# Reading a Nanobody Interface, One Change at a Time

The target is an antibiotic biosynthesis monooxygenase family protein from *Streptomyces*.

Target sequence: MAVFTTVRTEDQSGYSETNARMEDLVKGVPGYLGMDHAQTPGGLGITVGYFRDADALTRWRTDAEHRAAQQRGRDEWYQSYTLHVAKVERRSGFTREFAKADVPESPAVD

Starting nanobody, numbered straight along the chain: QVQLVESGGGLVQVGGSLRLSCVVSGSDFDIALVGWYRQAPGKRREMVADIYQSGTANYAGSVKGRFTISRDNAKKTSYLQMNNVKPEDTGVYYCRLLFFDEYWGQGTQVTVSS

A model of the two together, with the target as the first chain:
């Protein structure tokens, strides 16, 4: 998995359009498993991307459109960021029986 | 700090063989896409081959079947085996490491003589 932690700038012009494109692109990457995203009003954002193996993650990180989006982020959208890469040793989960709850849409990996 | 050091360049006759090496220090070599690029005088730098952590490799059409890229993750080293070299293979060969950031070596000269 990859954990991308950002602090955003005040200028977010074009971010939403680019993020939507990245979400589309990442779904086409062989070995992409999904992502989780959270952000605060203070501009802290965390995106966790899940990939089957290191090749899948590298394939995403080296995509030309993704690299261009990351460069634009360094130029305009991010005050700072970190990337942590870790191997998932174990996975477990819980899902409460479905009711009329909304299922949030997952944003694209930044 | 990250350093990439290419070696093994030199003069080789048409149809000959040469092996280039790239030793990487100070980085997460294991997860990176490792590549070899070349630049002839007056031309743009072009991709020759790249290789994933798993050993899955890609080649430019002009070198496919003649060149072989490999990597030794334990030694943080990539190799480019150049066989049946041609005059158009002449140039400066660069190692590239790409994942979190992009890093380039200083290059090694390969000259194919007829």
């Amino acid at each position: 998995m990859a954990v991308f932690t950002t602090v955003r700038t005040e200028d977010q012009s074009g971010y939403s359009e680019t993020n939507a494109r990245m979400e589309d692109l990442v779904k086409g990457v062989p070995g992409y498993l999904g992502m989780d995203h959270a952000q605060t009003p203070g501009g802290l954002g965390i995106t966790v991307g899940y990939f089957r193996d290191a090749d899948a993650l590298t394939r995403w990180r080296t995509d030309a459109e993704h690299r261009a989006a990351q460069q634009r982020g360094r130029d305009e959208w991010y005050q700072s960021y970190t990337l942590h890469v870790a191997k998932v040793e174990r996975r477990s989960g819980f899902t409460r029986e479905f009711a009329k709850a909304d299922v949030p849409e997952s944003p694209a990996v930044d | 700090q990250v350093q990439l050091v290419e070696s093994g360049g030199g003069l080789v006759q048409v149809g000959g063989s040469l092996r280039l090496s790239c030793v990487v220090s100070g980085s997460d070599f294991d997860i990176a896409l490792v590549g070899w690029y070349r630049q002839a005088p007056g031309k743009r730098r072009e991709m020759v081959a790249d290789i994933y952590q798993s050993g899955t490799a890609n080649y430019a059409g002009s070198v496919k079947g003649r060149f072989t890229i490999s990597r030794d993750n334990a030694k943080k080293t990539s190799y480019l085996q150049m066989n049946n070299v041609k005059p158009e293979d002449t140039g400066v060969y660069y190692c590239r490491l790409l994942f979190f950031d992009e890093y380039w070596g200083q290059g090694t000269q390969v000259t194919v003589s007829s």

Every structure and outcome below is computed; no binder here has been made or tested, so all statements about binding are predictions.

## 1. Y52L

It would seem that Y52L leaves the predicted affinity for the target far higher. The change sits in CDR2, the nanobody's second binding loop. With Tyr52, the model finds no placement of the starting design that can be trusted, so there are no earlier contacts to compare. With Leu52, a placement emerges in which the new side chain rests against the target's Asp55, Thr58 and Arg59. Leucine is smaller than tyrosine and has no ring or hydroxyl to accommodate, which may be why it suits this spot better. Y52L is carried forward, and the design that contains it becomes the template.

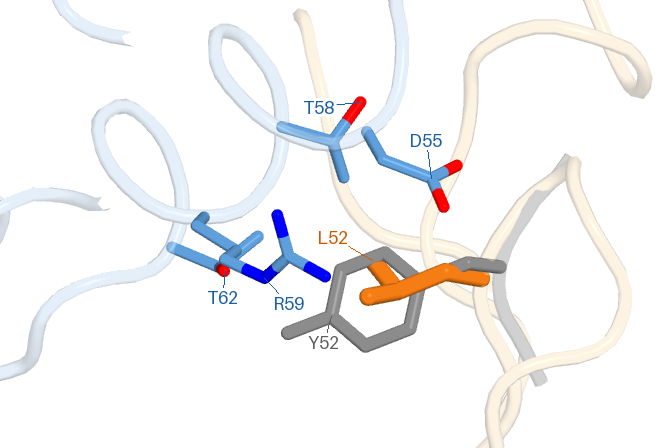
Close-up of Y52L, with the old side chain in gray, the new one in orange and target residues Asp55, Thr58, Arg59 and Thr62 in blue. In every panel, a dashed line is a polar contact in that particular model; the discussion ignores those that don't recur across predictions.

## 2. R96G

Given R96G, the variant is expected to fall far short of the template in binding the target. Residue 96 opens CDR3, the third binding loop. In the template, the binder's Arg96 lies close to the target's Arg67, and two positive charges side by side should repel each other. Removing one might therefore look helpful, yet with Gly96 the model loses its trusted placement altogether. The contacts do not explain this. One possibility is that glycine, having no side chain, leaves the loop too flexible. The template keeps Arg96.

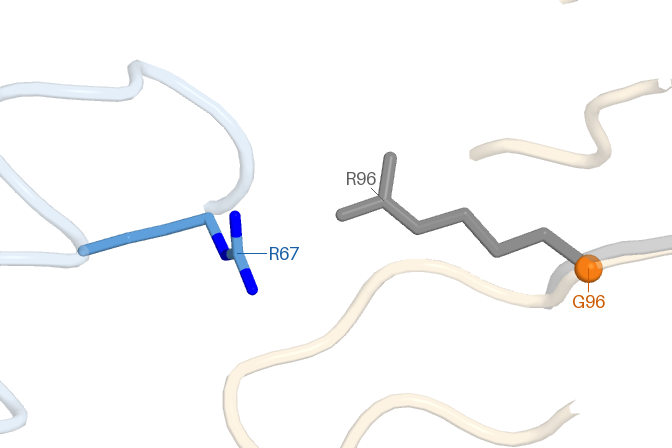
Close-up of R96G, laid onto the earlier design's pose, with target residue Arg67.

## 3. L98M

Versus the template, L98M is predicted to bind far worse. Leu98 lies in CDR3, where it packs against the target's Thr62 and Arg67. Methionine is also nonpolar and of similar size, so this is a mild change on paper, but the variant has no reliable pose and its new contacts cannot be read. Methionine's side chain is unbranched and more flexible than leucine's, so it may fill the same space less well. Leu98 stays in the template.

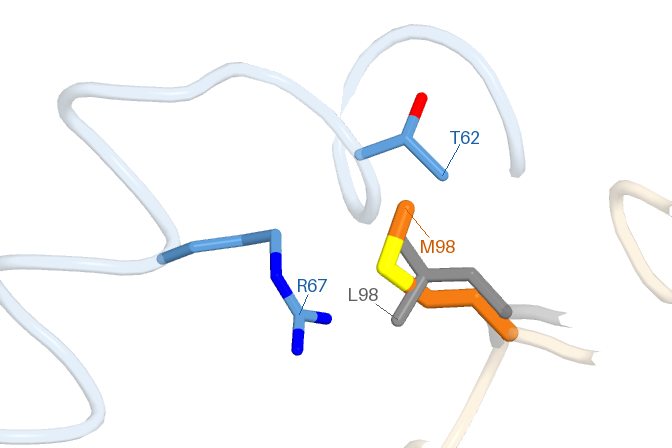
Close-up of L98M, with target residues Thr62 and Arg67.

## 4. I31F + Q53V

When I31F + Q53V is introduced into the template, predicted binding to the target is greatly weakened. Ile31 is in CDR1, the first binding loop, and its backbone hydrogen-bonds to the target's Thr58. Gln53, in CDR2, makes a backbone hydrogen bond to the target's Asp55. Neither bond depends directly on the side chain, but a side chain can still affect how its loop sits. Phenylalanine is much bulkier than isoleucine, and valine gives up glutamine's polar group; either could disturb the fit. The modelled placement is lost, and because the changes arrive together, the blame cannot be divided. Neither is kept.

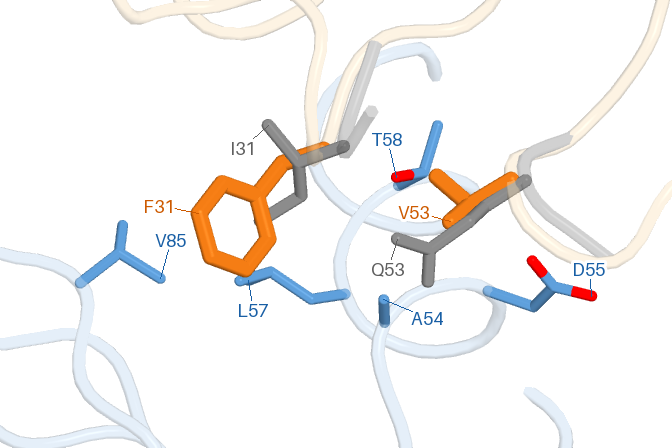
Close-up of I31F and Q53V, with target residues Ala54, Asp55, Leu57, Thr58 and Val85.

## 5. I31V

It would seem that I31V leaves the predicted affinity for the target far lower. This variant tests position 31 of CDR1 alone. Valine is isoleucine with one carbon fewer, and both are nonpolar and branched. Even so, the template's backbone hydrogen bond from residue 31 to the target's Thr58 can no longer be seen in any dependable pose. The lost bulk is a possible reason, though the size of the drop is surprising for so small a trim. Ile31 remains.

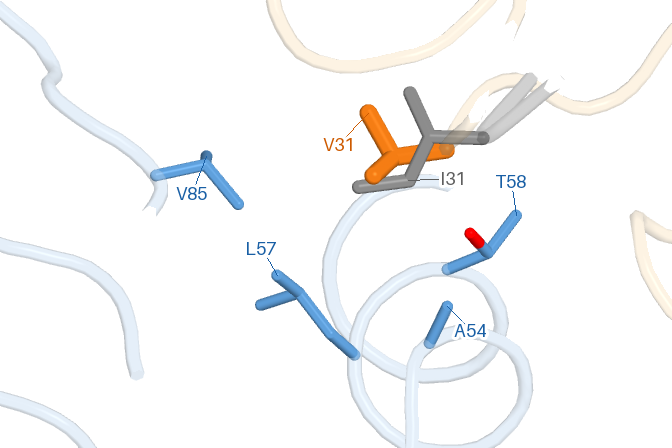
Close-up of I31V, with target residues Ala54, Leu57, Thr58 and Val85.

## 6. I31L + F100N

Given I31L + F100N, the variant is expected to surpass the template in binding the target. In CDR1, Leu31 keeps the backbone hydrogen bond to the target's Thr58 and also packs against Val85, a contact not seen with Ile31. In CDR3, Phe100 had been packing on the target's Leu83 and Val85; Asn100 gives that up and hydrogen-bonds to Arg61 instead. The neighboring Phe99 loses its own backbone hydrogen bond to Arg61. The gain may reflect nonpolar contact at 31, a polar partner for Arg61 at 100, or both; the pair is not separated here. Both changes are carried forward into the new template.

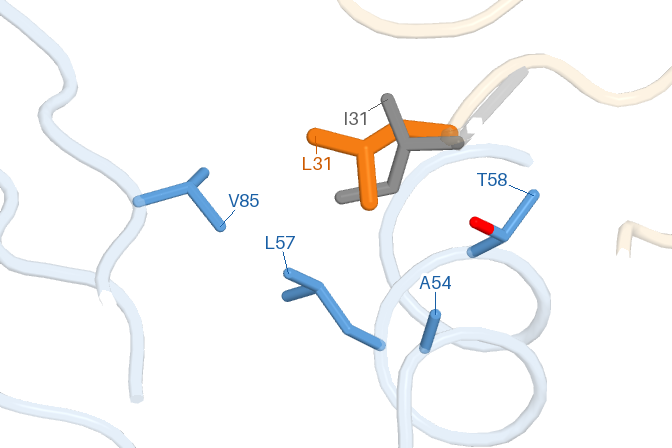
Close-up of I31L, with target residues Ala54, Leu57, Thr58 and Val85.

## 7. L98F + N100L

Versus the template, L98F + N100L is predicted to bind far worse. Both positions are in CDR3. Leu98 packs on the target's Thr62 and Arg67, while Asn100 hydrogen-bonds to Arg61. Phenylalanine is larger than leucine and may not fit the same space, and leucine at 100 has no polar group with which to replace asparagine's bond. The model offers no convincing pose for the result, and the two effects cannot be told apart. The template is unchanged.

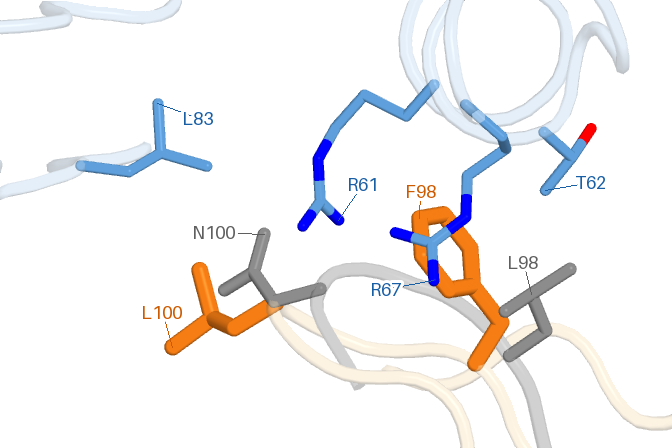
Close-up of L98F and N100L, with target residues Arg61, Thr62, Arg67 and Leu83.

## 8. A32S + Q53R

When A32S + Q53R is introduced into the template, predicted binding to the target is improved. Residue 32, in CDR1, only grazes the target's Thr58, as alanine or as serine. Residue 53, in CDR2, keeps its backbone hydrogen bond to Asp55 through the change. The listed contacts are therefore the same before and after, and they do not account for the gain. A plausible inference is that arginine's positive charge is welcome near the negatively charged Asp55, but serine's share remains unknown. Both changes enter the template.

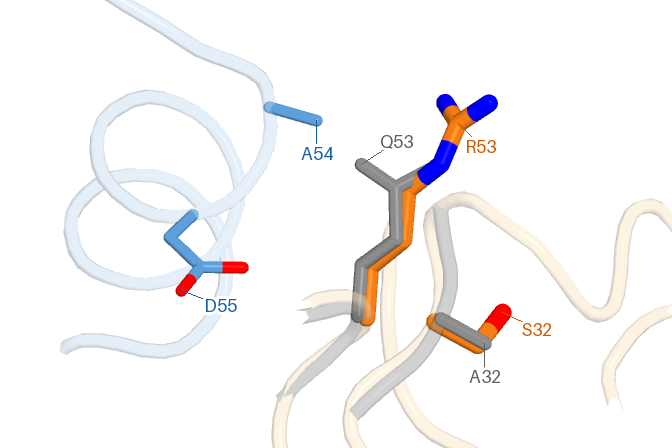
Close-up of A32S and Q53R, with target residues Ala54 and Asp55.

## 9. L98A

It would seem that L98A leaves the predicted affinity for the target lower. The drop is plain rather than drastic. In CDR3, Leu98 packs against the target's Thr62 and Arg67; Ala98 keeps only a marginal touch on Thr62 and loses Arg67. The likely reason is size: alanine is too short to cover the surface that leucine covers. Unlike the methionine variant, this one still has a readable pose. Leu98 stays.

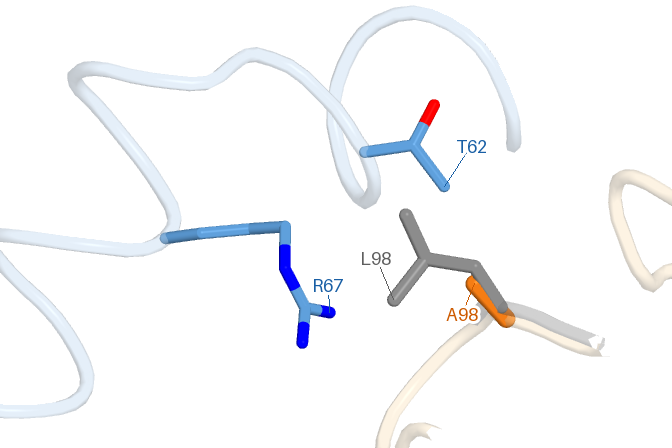
Close-up of L98A, with target residues Thr62 and Arg67.

## 10. R53Y + S54N

Given R53Y + S54N, the variant is expected to fall far short of the template in binding the target. These neighbors in CDR2 both face the target's Asp55. Arg53 bonds to it through its backbone, and Ser54 does so through both backbone and side chain. Tyrosine removes the positive charge, and asparagine, though still polar, is larger than serine. Either could upset this tight cluster, but no trustworthy pose remains to show how, and the changes are not tested separately. Arg53 and Ser54 are retained.

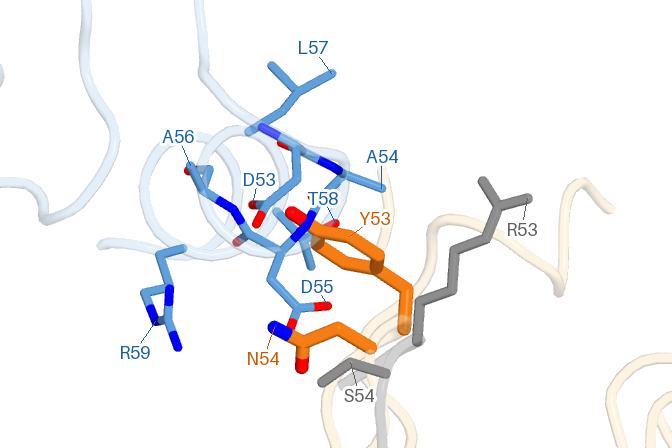
Close-up of R53Y and S54N, laid onto the earlier design's pose, with target residues Asp53, Ala54, Asp55, Ala56, Leu57, Thr58 and Arg59.

## 11. T56N

Versus the template, T56N is predicted to bind about equally well. Thr56 lies toward the end of CDR2, where it makes only slight contact with the target's Asp55 and Arg59. Asn56 makes the same slight contacts. Both side chains are polar and uncharged, and with so little resting on this position, it is reasonable that the swap matters little. With no clear gain, the change is not carried forward, and Thr56 stays.

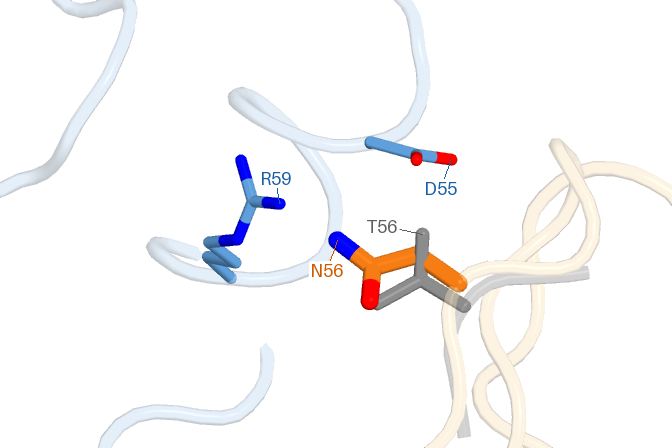
Close-up of T56N, with target residues Asp55 and Arg59.

## 12. L52F + N100G

When L52F + N100G is introduced into the template, predicted binding to the target is weakened. In CDR2, Phe52 still packs on the same three target residues as Leu52: Asp55, Thr58 and Arg59. In CDR3, Asn100's hydrogen bond to Arg61 gives way to backbone hydrogen bonds from Gly100 to Arg61 and Arg67. By contacts alone, the variant looks no poorer, so they do not explain the loss. Phenylalanine's extra bulk or glycine's flexibility may contribute, but neither is isolated. The template keeps Leu52 and Asn100.

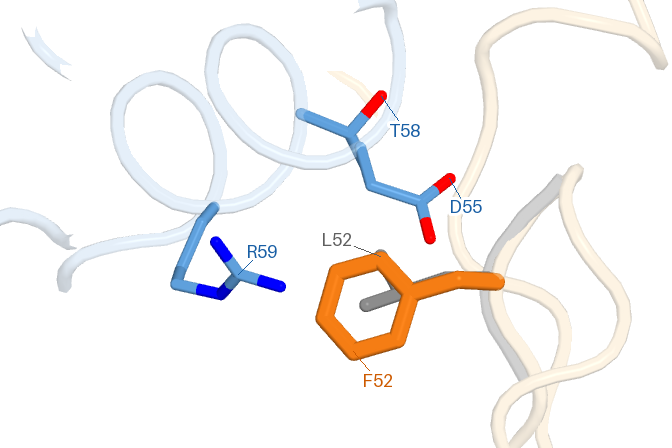
Close-up of L52F, with target residues Asp55, Thr58 and Arg59.

## 13. L98V + F99H

It would seem that L98V + F99H leaves the predicted affinity for the target far lower. In CDR3, Leu98 covers the target's Thr62 and Arg67, while Phe99 packs on Leu57, Thr58, Arg61 and Val85. Valine is shorter than leucine, and histidine is more polar than phenylalanine, which should suit the nonpolar Leu57 and Val85 less well. The variant has no pose worth interpreting, and the two losses cannot be weighed separately. Both original residues stay.

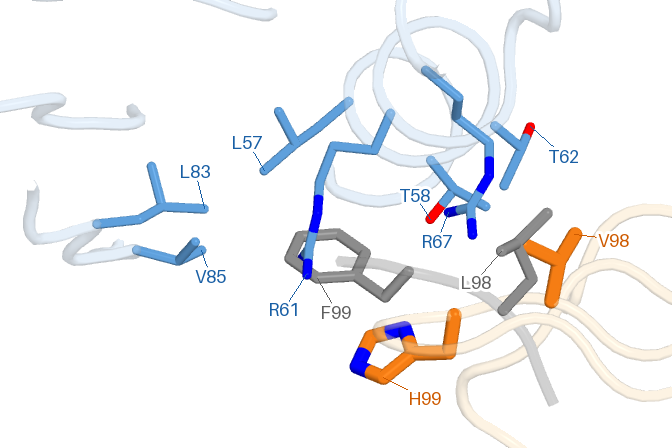
Close-up of L98V and F99H, with target residues Leu57, Thr58, Arg61, Thr62, Arg67, Leu83 and Val85.

## 14. L52H + F99R

Given L52H + F99R, the variant is expected to fall far short of the template in binding the target. Leu52 in CDR2 packs on the target's Asp55, Thr58 and Arg59; Phe99 in CDR3 packs on Leu57, Thr58, Arg61 and Val85. Both changes replace a nonpolar side chain with a more polar one, and Arg99 would also bring a positive charge toward the target's Arg61. That is a likely source of trouble, although His52 may share in it. The predicted placement collapses, and neither change is kept.

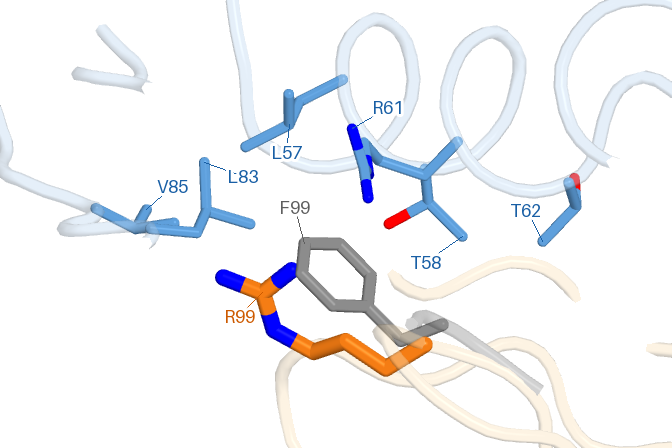
Close-up of F99R, laid onto the earlier design's pose, with target residues Leu57, Thr58, Arg61, Thr62, Leu83 and Val85.

## 15. L31R

Versus the template, L31R is predicted to bind far worse. The contacts at this CDR1 position look the same on paper: Arg31 keeps the backbone hydrogen bond to the target's Thr58 and still packs against Val85. They do not explain so large a drop. A fair inference is that a charged side chain pays a price for sitting against nonpolar valine, where leucine does not. Leu31 stays.

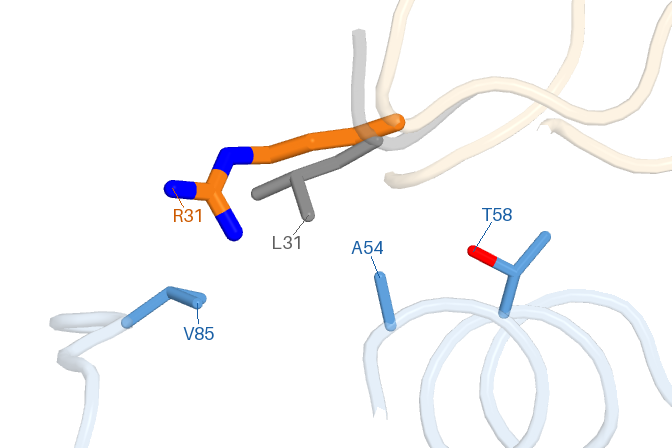
Close-up of L31R, with target residues Ala54, Thr58 and Val85.

## 16. R53T

When R53T is introduced into the template, predicted binding to the target is greatly weakened. In CDR2, Thr53 keeps the backbone hydrogen bond to the target's Asp55 and even gains packing against Ala54. The contacts thus give no reason for the loss. What disappears is arginine's length and positive charge, which may matter near the acidic Asp55. Arg53 stays in the template.

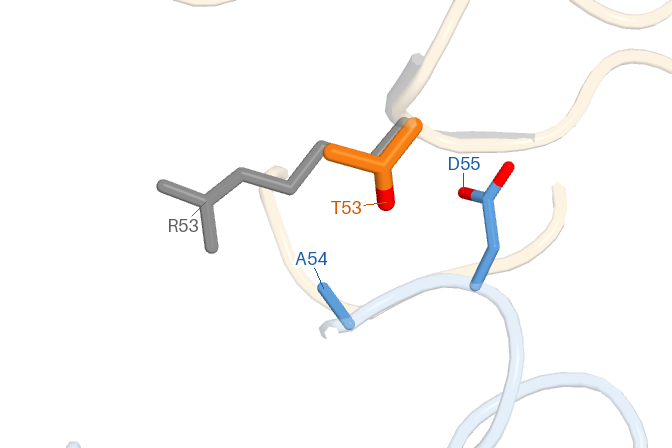
Close-up of R53T, with target residues Ala54 and Asp55.

## The design that stands at the end

The overall best is the template from variant 8, which carries Y52L, I31L, F100N, A32S and Q53R. It is predicted to bind far better than the starting design, with moderate confidence in its modelled interface.

Final nanobody: QVQLVESGGGLVQVGGSLRLSCVVSGSDFDLSLVGWYRQAPGKRREMVADILRSGTANYAGSVKGRFTISRDNAKKTSYLQMNNVKPEDTGVYYCRLLFNDEYWGQGTQVTVSS

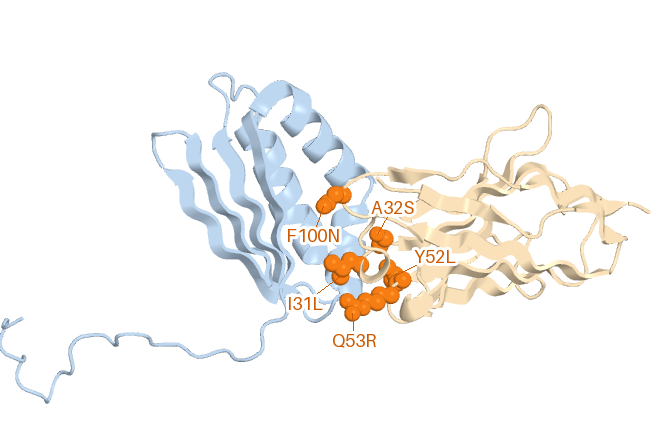
The whole final complex, with the target in pale blue, the binder in pale orange and the side chains that differ from the start as orange spheres.

## What this target wants from a binder

The predictions favor a nonpolar core flanked by polar contacts. At position 98, they favor leucine: alanine and methionine each do worse alone, and phenylalanine and valine fail in company. Position 99 appears to want a nonpolar aromatic side chain against the target's Leu57 and Val85; histidine and arginine both accompany large losses, though never alone. Position 52 favors leucine clearly over tyrosine, while phenylalanine and histidine are tested only in pairs.

At position 31, leucine is the best supported choice, though it arrived with F100N. Valine and arginine are each predicted to be harmful there, so both trimming and charge are best avoided. Around the target's Asp55, the predictions favor arginine at 53, with threonine a clear step down, and they give no reason to disturb Ser54. Asparagine at 100 offers Arg61 a polar partner, but its own contribution is not isolated. Arg96 is worth keeping despite its awkward closeness to Arg67, for reasons the contacts do not reveal. Position 56 tolerates at least one polar swap.

The broader lesson is that a preserved contact is no guarantee: arginine at 31 and threonine at 53 keep their listed contacts and are still predicted to bind far worse.